# An antibody Fv against a cysteine methyltransferase

The surface we are looking at belongs to a cysteine methyltransferase from the Terrabacteria group, possibly just one domain of it. Our antibody covers a helix rich in glutamate and arginine, along with neighbouring loops and a short helical turn.

Here is the target: MAEIIDRIRDIPVGSVQTYGDIDPAAPRLVGRVLATTHEGLPWHRVIRANGTIPKGQRQRELLLEEGVPMRGDRVDLDRARA

And here is the starting Fv: VH: EVQLQQSGPELVQPGASVKISCKTSGYTFTIYPMHWVKQSHGKSLEWIGGIAPAISQASYKQSFKDKATLTVDKSSSTAYMELNSLTSEDSAVYYCATIGLAYWGQGTLVTVSA VL: DILLTQSPAILSVSPGERVSFSCRASQSIGTMLHWFQQRINGSPRLLIEYATNLMSGIPSRFSGSGSGTDFTLTINSVESEDIADYYCQQANQLPKTFGSGTKLEIK

Predicted structure:
């Protein structure tokens, strides 16, 4: 829990990580941490392994504001992965 | 609650500079970019630029690159915009806004006297 | 840059009437469009995000529709407190851009 929170908090502006990047053994636990923590985490920097954006339009807008490289509607993981 | 409190109105002479502050509270300052928006009297809203506070990285609309400088002070959760070489065309209300444009400051009136 | 064209510039209606505001984008922006209200001497207030999503605390008489290039803000039954300027704003790409606004007047 605290390790997952710290890893999310430490994702740099303009970069992303996948759920599996944060916790390879338990990617679904990362999703639960994001859903249940009250801390203001940079949740928008966490995306799916295929580059799709789980939280839709709000997440996409926030990523665009940070200059995250995009490939269509997906994040360009080769360029954006922290 | 999210609050953005801007510095007070400015009356300045042409050629001067002005620095507007935007003090924030009620959210984690370093997570979301701060945006600045210009509204001239009788005109629409115009995005000036935004700054990512964690690394002090700013991006600007091209027309504002030589006019505006965005900075932050992370220790006080305060964003700043400096406007240089002021002319009458710079007279406007300037807003800070964050979390996209969901939360806005009250605006800062800048008047450049001839 | 994505141009947003709002029409008409001024809407003049009687209390209780239905009114619609138009916003057209110069290229498709999907549903990445927001609507703002600005009363005299006030800051912009976000009414509707992502074309259709009514913000918390905004009266249910406000609604939004559209996708792609054509977007509409509707007030089902105008009240005197709705006197304001209304702006659309696209969030599909930087720079962020706004329409020129529509002023709502009450007869």
């Amino acid at each position: 829990m605290a390790e997952i929170i710290d890893r999310i908090r430490d994702i740099p502006v303009g970069s992303v990580q996948t759920y599996g990047d944060i916790d390879p053994a338990a990617p679904r636990l990362v999703g639960r941490v994001l859903a249940t923590t009250h801390e203001g985490l940079p949740w928008h920097r966490v995306i799916r392994a295929n580059g799709t954006i789980p939280k839709g339009q709000r997440q996409r807008e926030l990523l665009l504001e940070e200059g995250v490289p995009m490939r269509g509607d997906r994040v360009d993981l080769d360029r954006a992965r922290a | 609650e999210v609050q953005l409190q801007q510095s007070g109105p400015e009356l300045v002479q042409p050629g001067a500079s002005v620095k507007i502050s935007c003090k924030t509270s009620g959210y984690t300052f370093t997570i979301y970019p701060m945006h600045w928006v210009k509204q001239s009297h009788g005109k629409s809203l115009e995005w000036i630029g935004g700054i990512a506070p964690a690394i002090s990285q700013a991006s600007y609309k091209q027309s504002f690159k030589d006019k505006a400088t965005l900075t932050v002070d992370k220790s006080s959760s305060t964003a700043y915009m400096e406007l240089n070489s002021l002319t009458s065309e710079d007279s406007a209300v300037y807003y800070c806004a964050t979390i996209g444009l969901a939360y806005w400051g009250q605006g800062t009136l800048v008047t450049v006297s001839a | 840059d994505i141009l947003l064209t709002q029409s008409p510039a001024i809407l003049s209606v009687s209390p209780g009437e239905r009114v619609s505001f138009s916003c057209r984008a110069s290229q498709s922006i999907g549903t990445m469009l927001h609507w703002f209200q600005q009363r005299i001497n006030g800051s912009p207030r976000l009414l509707i995000e992502y074309a259709t999503n009514l913000m918390s605390g905004i009266p249910s008489r406000f609604s939004g529709s559209g996708s792609g290039t054509d977007f509409t803000l509707t007030i089902n039954s105008v009240e005197s407190e709705d006197i304001a300027d209304y702006y659309c704003q696209q969030a599909n790409q930087l720079p962020k851009t706004f329409g020129s606004g529509t002023k709502l007047e009450i007869k």

H: and L: mark the heavy and light chains, numbered sequentially, and residues without a prefix are the target's. Every structure and effect here comes from comparing computed predictions, with nothing measured. Each trial changes the best design so far, which we call the reference.

## H:Ala52Tyr

Our predicted binding verdict on H:Ala52Tyr: steady. In CDR-H2, alanine rests on Val13. Tyrosine keeps that contact, reaches Glu66 and hydrogen-bonds to the backbones of Glu65 and Glu66. However, L:Tyr50 loses its bond to the Arg58 backbone, perhaps offsetting the gains. We keep alanine.

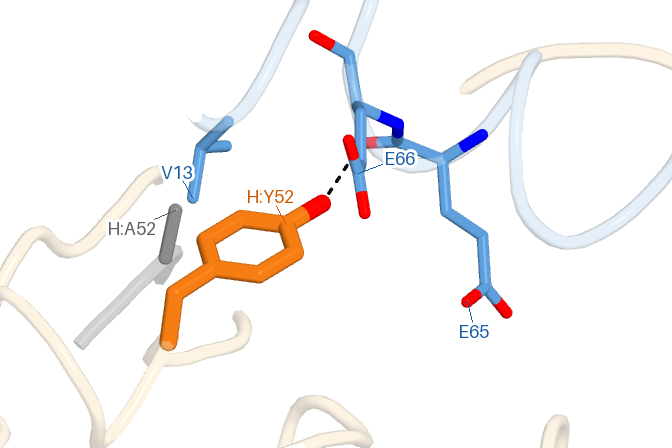
H:Ala52Tyr beside Val13, Glu65 and Glu66, with the old side chain gray, the new one orange and target residues blue. The close-ups each come from a single predicted structure, whose polar contacts are dashed; the text counts only contacts that most of the models share.

## H:Ala52Lys + L:Leu94Glu

H:Ala52Lys + L:Leu94Glu is predicted to favor complex formation strongly. Lysine trades the Val13 contact for Glu66, and a positive charge plausibly suits that acidic spot. In CDR-L3, leucine skims Leu64 and Glu65, while glutamate skims only Glu65. We cannot divide the credit, and both changes enter the reference.

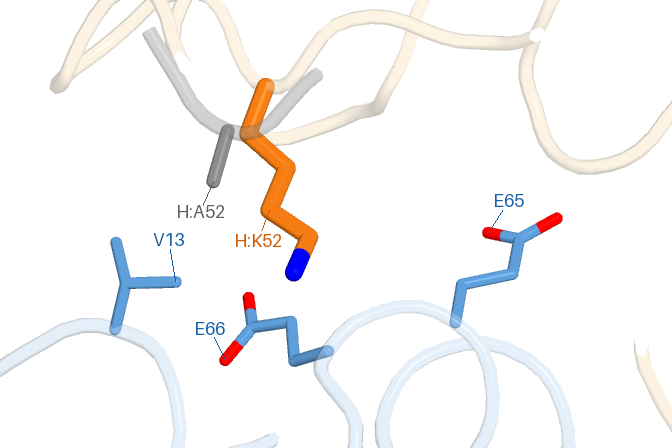
H:Ala52Lys with Val13, Glu65 and Glu66.

## H:Gly100Ser

For H:Gly100Ser, predicted binding is on par with the reference. This CDR-H3 glycine hardly meets the target, whereas serine lies against Glu61 and hydrogen-bonds to Glu65. Both glutamates already have partners, which may be why this adds little. Glycine stays.

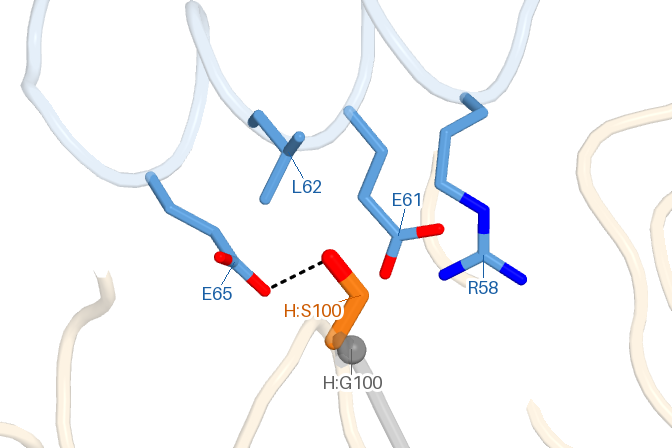
H:Gly100Ser among Arg58, Glu61, Leu62 and Glu65.

## H:Tyr32Gly + L:Lys96Ala

With H:Tyr32Gly + L:Lys96Ala, the predicted verdict is much worse binding. In the reference, the CDR-H1 tyrosine covers Leu62, and the CDR-L3 lysine forms salt bridges to Glu61 and Glu65. The variant has no reliable placement, so we cannot trace new contacts. Losing either the ring or the charge could explain this, and we retain both.

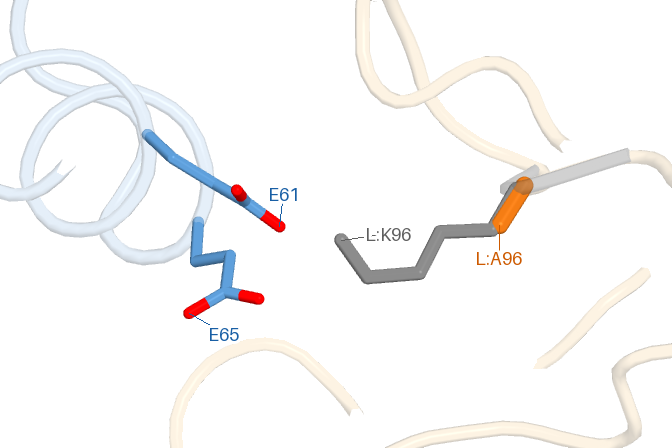
L:Lys96Ala near Glu61 and Glu65, with the variant laid onto the earlier design's pose.

## H:Ile31Val + L:Asn53Tyr

H:Ile31Val + L:Asn53Tyr likely disfavors complex formation. The CDR-H1 isoleucine spans Gly40 and Pro42, but the shorter valine holds only Pro42. In CDR-L2, asparagine and tyrosine alike just graze Gln57. Reduced loop coverage is a plausible cause, though neither change is isolated. We discard the pair.

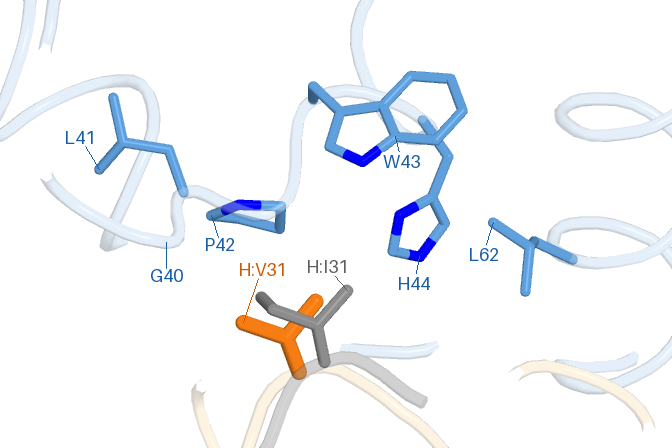
H:Ile31Val by the stretch from Gly40 to His44, and Leu62.

## H:Lys52Thr + L:Met32Phe

For H:Lys52Thr + L:Met32Phe, we expect far weaker binding than the reference. Threonine removes the positive charge beside Glu66. In CDR-L1, a rigid ring replaces the flexible methionine lying against Arg60 and Glu61. The prediction settles on no trustworthy arrangement, and either change could be responsible. Neither is kept.

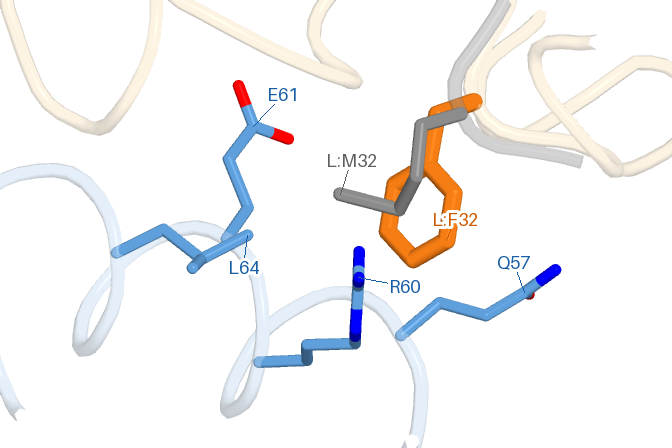
L:Met32Phe with Gln57, Arg60, Glu61 and Leu64.

## H:Ile99Phe

The computed verdict on H:Ile99Phe: binding improves. In CDR-H3, both residues lie against Arg58 and hydrogen-bond to it through their backbone. Phenylalanine also reaches Leu62, while H:Tyr32 gains contact with His44 and L:Met32 with Gln57. The larger ring seems to fill nonpolar space, and it joins the reference.

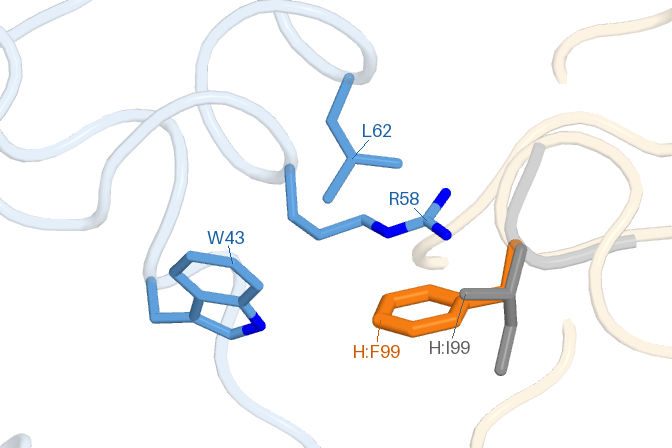
H:Ile99Phe among Trp43, Arg58 and Leu62.

## H:Thr28Phe + L:His34Phe

H:Thr28Phe + L:His34Phe is predicted to disfavor the complex heavily. The CDR-H1 threonine only brushes Gly40, but the CDR-L1 histidine hydrogen-bonds to Glu61, which a phenylalanine side chain cannot do. That makes the light-chain change my suspect, although we have no dependable model of this complex to check. The reference stands.

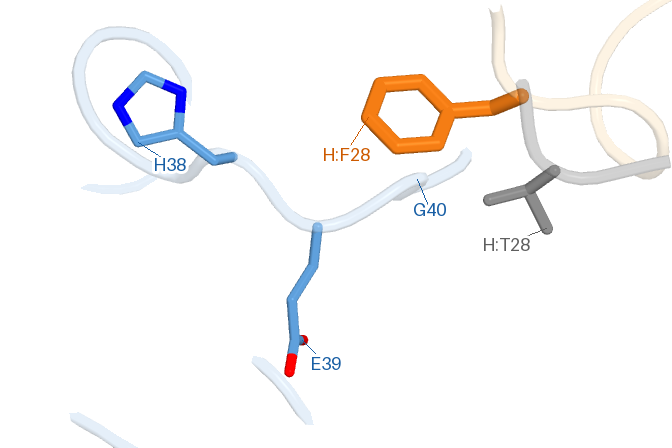
H:Thr28Phe near His38, Glu39 and Gly40.

## H:Ile31Tyr

The H:Ile31Tyr variant is expected to bind more weakly than the reference. Tyrosine keeps isoleucine's contacts with Gly40, Leu41 and Pro42 and adds a hydrogen bond to the Gly40 backbone. Elsewhere, H:Phe99 gains Trp43 and L:Met32 loses Gln57. These contacts do not readily explain the decline. Isoleucine stays.

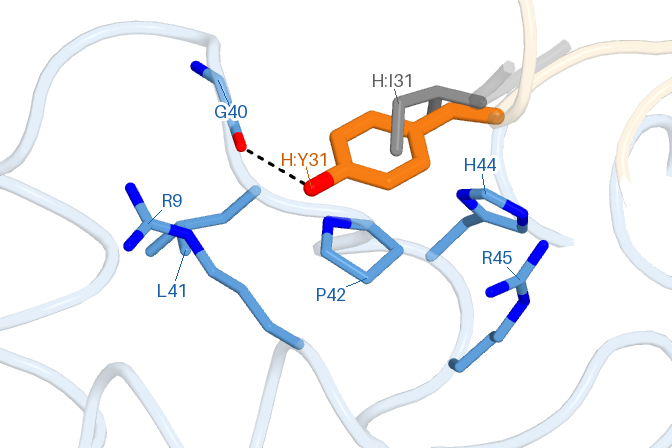
H:Ile31Tyr with Arg9, Gly40, Leu41, Pro42, His44 and Arg45.

## H:Lys52Asn + H:Ala54Gln

Our predicted verdict on H:Lys52Asn + H:Ala54Gln: binding worsens. In the current reference, lysine touches Val13 and Glu66 and bonds to the Glu66 backbone. Asparagine retains only Val13, which glutamine, also in CDR-H2, meets more fully than alanine does. Giving up Glu66 may outweigh that gain. We drop both changes.

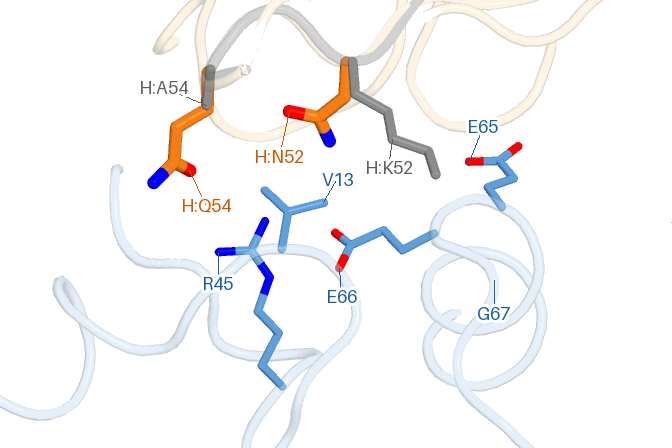
H:Lys52Asn + H:Ala54Gln with Val13, Arg45, Glu65, Glu66 and Gly67.

## H:Thr28Pro

H:Thr28Pro likely leaves complex formation unaffected. Proline sits closer against Gly40 than threonine does, while H:Tyr32 loses His44. This position at the rim appears to tolerate a compact replacement, and we stay with threonine.

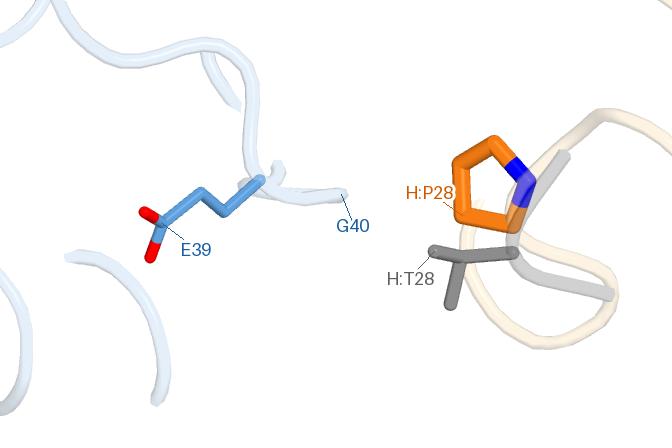
H:Thr28Pro beside Glu39 and Gly40.

## L:Thr31Val + L:His34Tyr

For L:Thr31Val + L:His34Tyr, modelled binding falls far below the reference. In CDR-L1, valine still touches Gln57 but lacks threonine's hydrogen-bonding hydroxyl. Tyrosine keeps histidine's bond to Glu61 and adds one to Arg58. The lost Gln57 bond or the bulkier ring might be costly, but we cannot separate them. Neither goes forward.

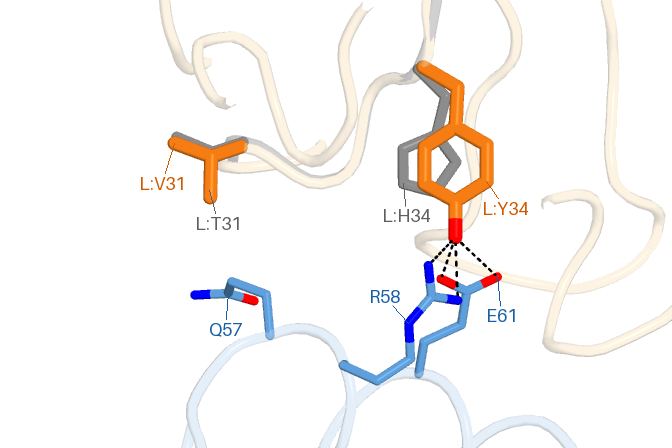
L:Thr31Val + L:His34Tyr with Gln57, Arg58 and Glu61.

## H:Phe99Ile + L:Met32Phe

With H:Phe99Ile + L:Met32Phe, the computed verdict is much poorer binding. Isoleucine keeps the backbone bond to Arg58 but gives up the packing against Arg58 and Leu62. The light-chain phenylalanine holds Gln57 and exchanges Glu61 for Arg60. Undoing an earlier gain probably explains part of this. Both variants carrying L:Phe32 fare badly, so that ring is suspect too. We keep the reference.

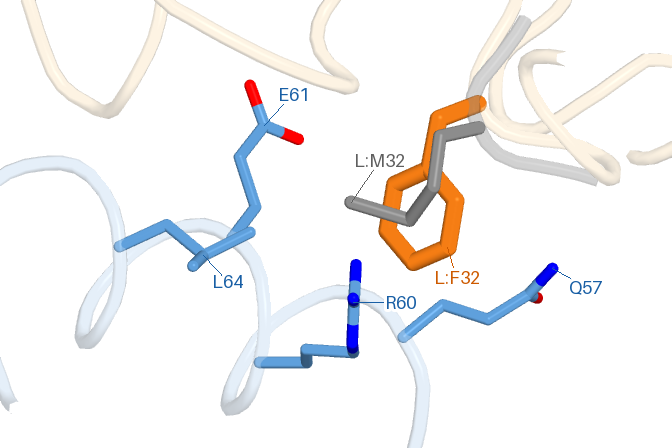
L:Met32Phe amid Gln57, Arg60, Glu61 and Leu64.

## H:Phe99Asp

H:Phe99Asp is predicted to disfavor complex formation sharply. Aspartate keeps the backbone bond and forms a salt bridge with Arg58, but loses the ring's packing on Arg58 and Leu62. With isoleucine also trailing phenylalanine, I infer that this site values a large nonpolar surface over a matching charge. Phenylalanine stays.

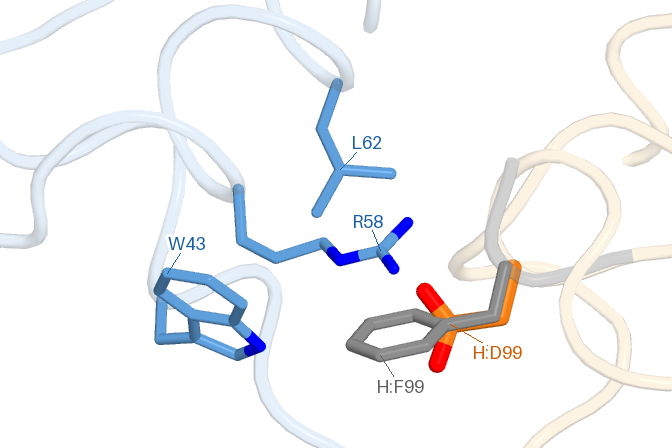
H:Phe99Asp among Trp43, Arg58 and Leu62.

## L:Tyr50Asn

The L:Tyr50Asn variant is expected to bind far more weakly than the reference. This CDR-L2 tyrosine lies across Gln57 and Arg58 and hydrogen-bonds to Glu61 and the Gln57 backbone. Asparagine merely touches Gln57, apparently too short to span the site, and new CDR-H3 contacts do not compensate. We retain tyrosine.

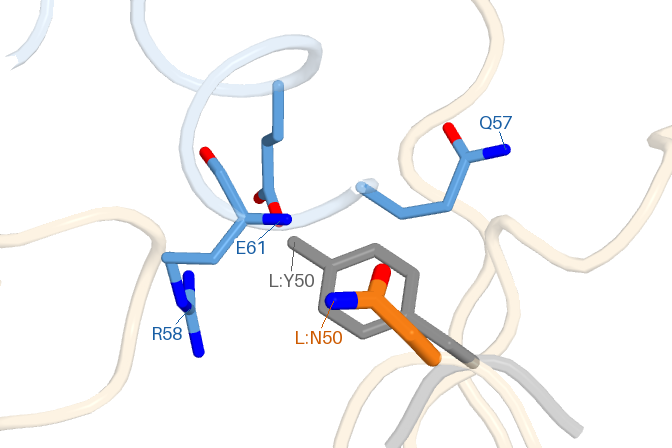
L:Tyr50Asn with Gln57, Arg58 and Glu61.

## H:Pro33Leu

Our predicted verdict on H:Pro33Leu: better binding. In CDR-H1, proline contacts Glu65, and leucine extends to Glu66 as well. H:Phe99 also gains Trp43, and L:Glu94 settles against Glu65. Glutamates have nonpolar stems, which leucine may cover more fully. This becomes the reference.

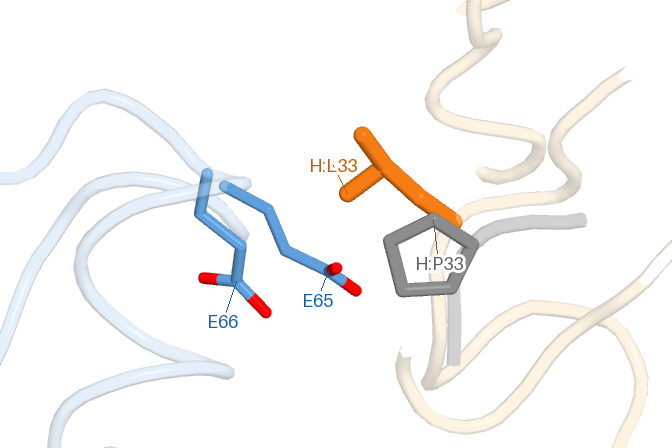
H:Pro33Leu against Glu65 and Glu66.

## H:Ile31Arg

H:Ile31Arg likely disfavors complex formation by a wide margin. Arginine keeps Leu41, Pro42 and the backbone bond to Arg45, and adds a bond to the Leu41 backbone. It loses Gly40, and its charge may sit poorly near Arg45. Taken with valine and tyrosine, this suggests that isoleucine's size and shape suit the loop. We keep it.

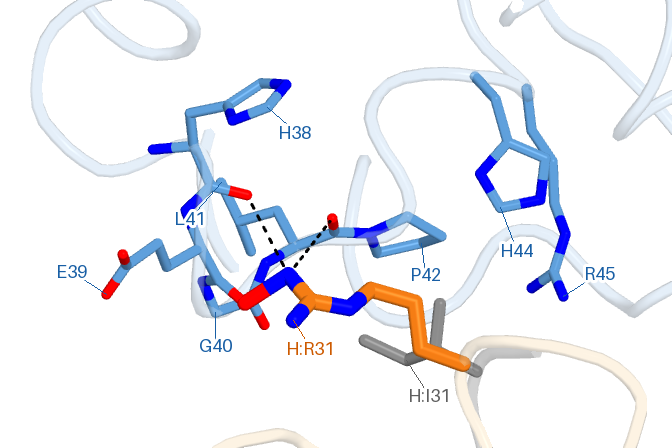
H:Ile31Arg with the stretch from His38 to Pro42, plus His44 and Arg45.

## What this target wants

The best design carries H:Pro33Leu + H:Ala52Lys + H:Ile99Phe + L:Leu94Glu. It has a confidently modelled interface and is predicted to bind far better than the start.

Here is its sequence: VH: EVQLQQSGPELVQPGASVKISCKTSGYTFTIYLMHWVKQSHGKSLEWIGGIKPAISQASYKQSFKDKATLTVDKSSSTAYMELNSLTSEDSAVYYCATFGLAYWGQGTLVTVSA VL: DILLTQSPAILSVSPGERVSFSCRASQSIGTMLHWFQQRINGSPRLLIEYATNLMSGIPSRFSGSGSGTDFTLTINSVESEDIADYYCQQANQEPKTFGSGTKLEIK

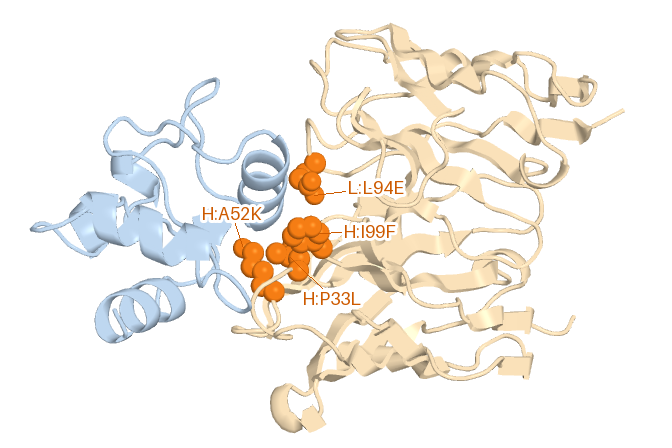
The whole final complex, with the target pale blue, the binder pale orange and side chains that differ from the start as orange spheres.

The predictions favor nonpolar bulk in particular places: phenylalanine at H:99 against Trp43, Arg58 and Leu62, leucine at H:33 across Glu65 and Glu66, and isoleucine at H:31 on the Gly40 loop. They also favor tyrosine at L:50, where the ring covers the helix and the hydroxyl can reach Glu61.

Around the glutamates, the preferred designs keep positive charges and hydrogen-bond donors: H:Lys52 at Glu66, L:Lys96 bridging Glu61 and Glu65, and L:His34 at Glu61. H:Tyr32, L:Thr31 and L:Met32 also look worth preserving, though these six are only ever changed in pairs.

The predictions argue against shrinking L:Tyr50, placing aspartate at H:99, or putting tyrosine or arginine at H:31, and more tentatively against larger rings at L:32 and L:34. On this surface, an extra hydrogen bond or salt bridge does not by itself improve predicted binding, while the single changes that do improve it both extend nonpolar packing.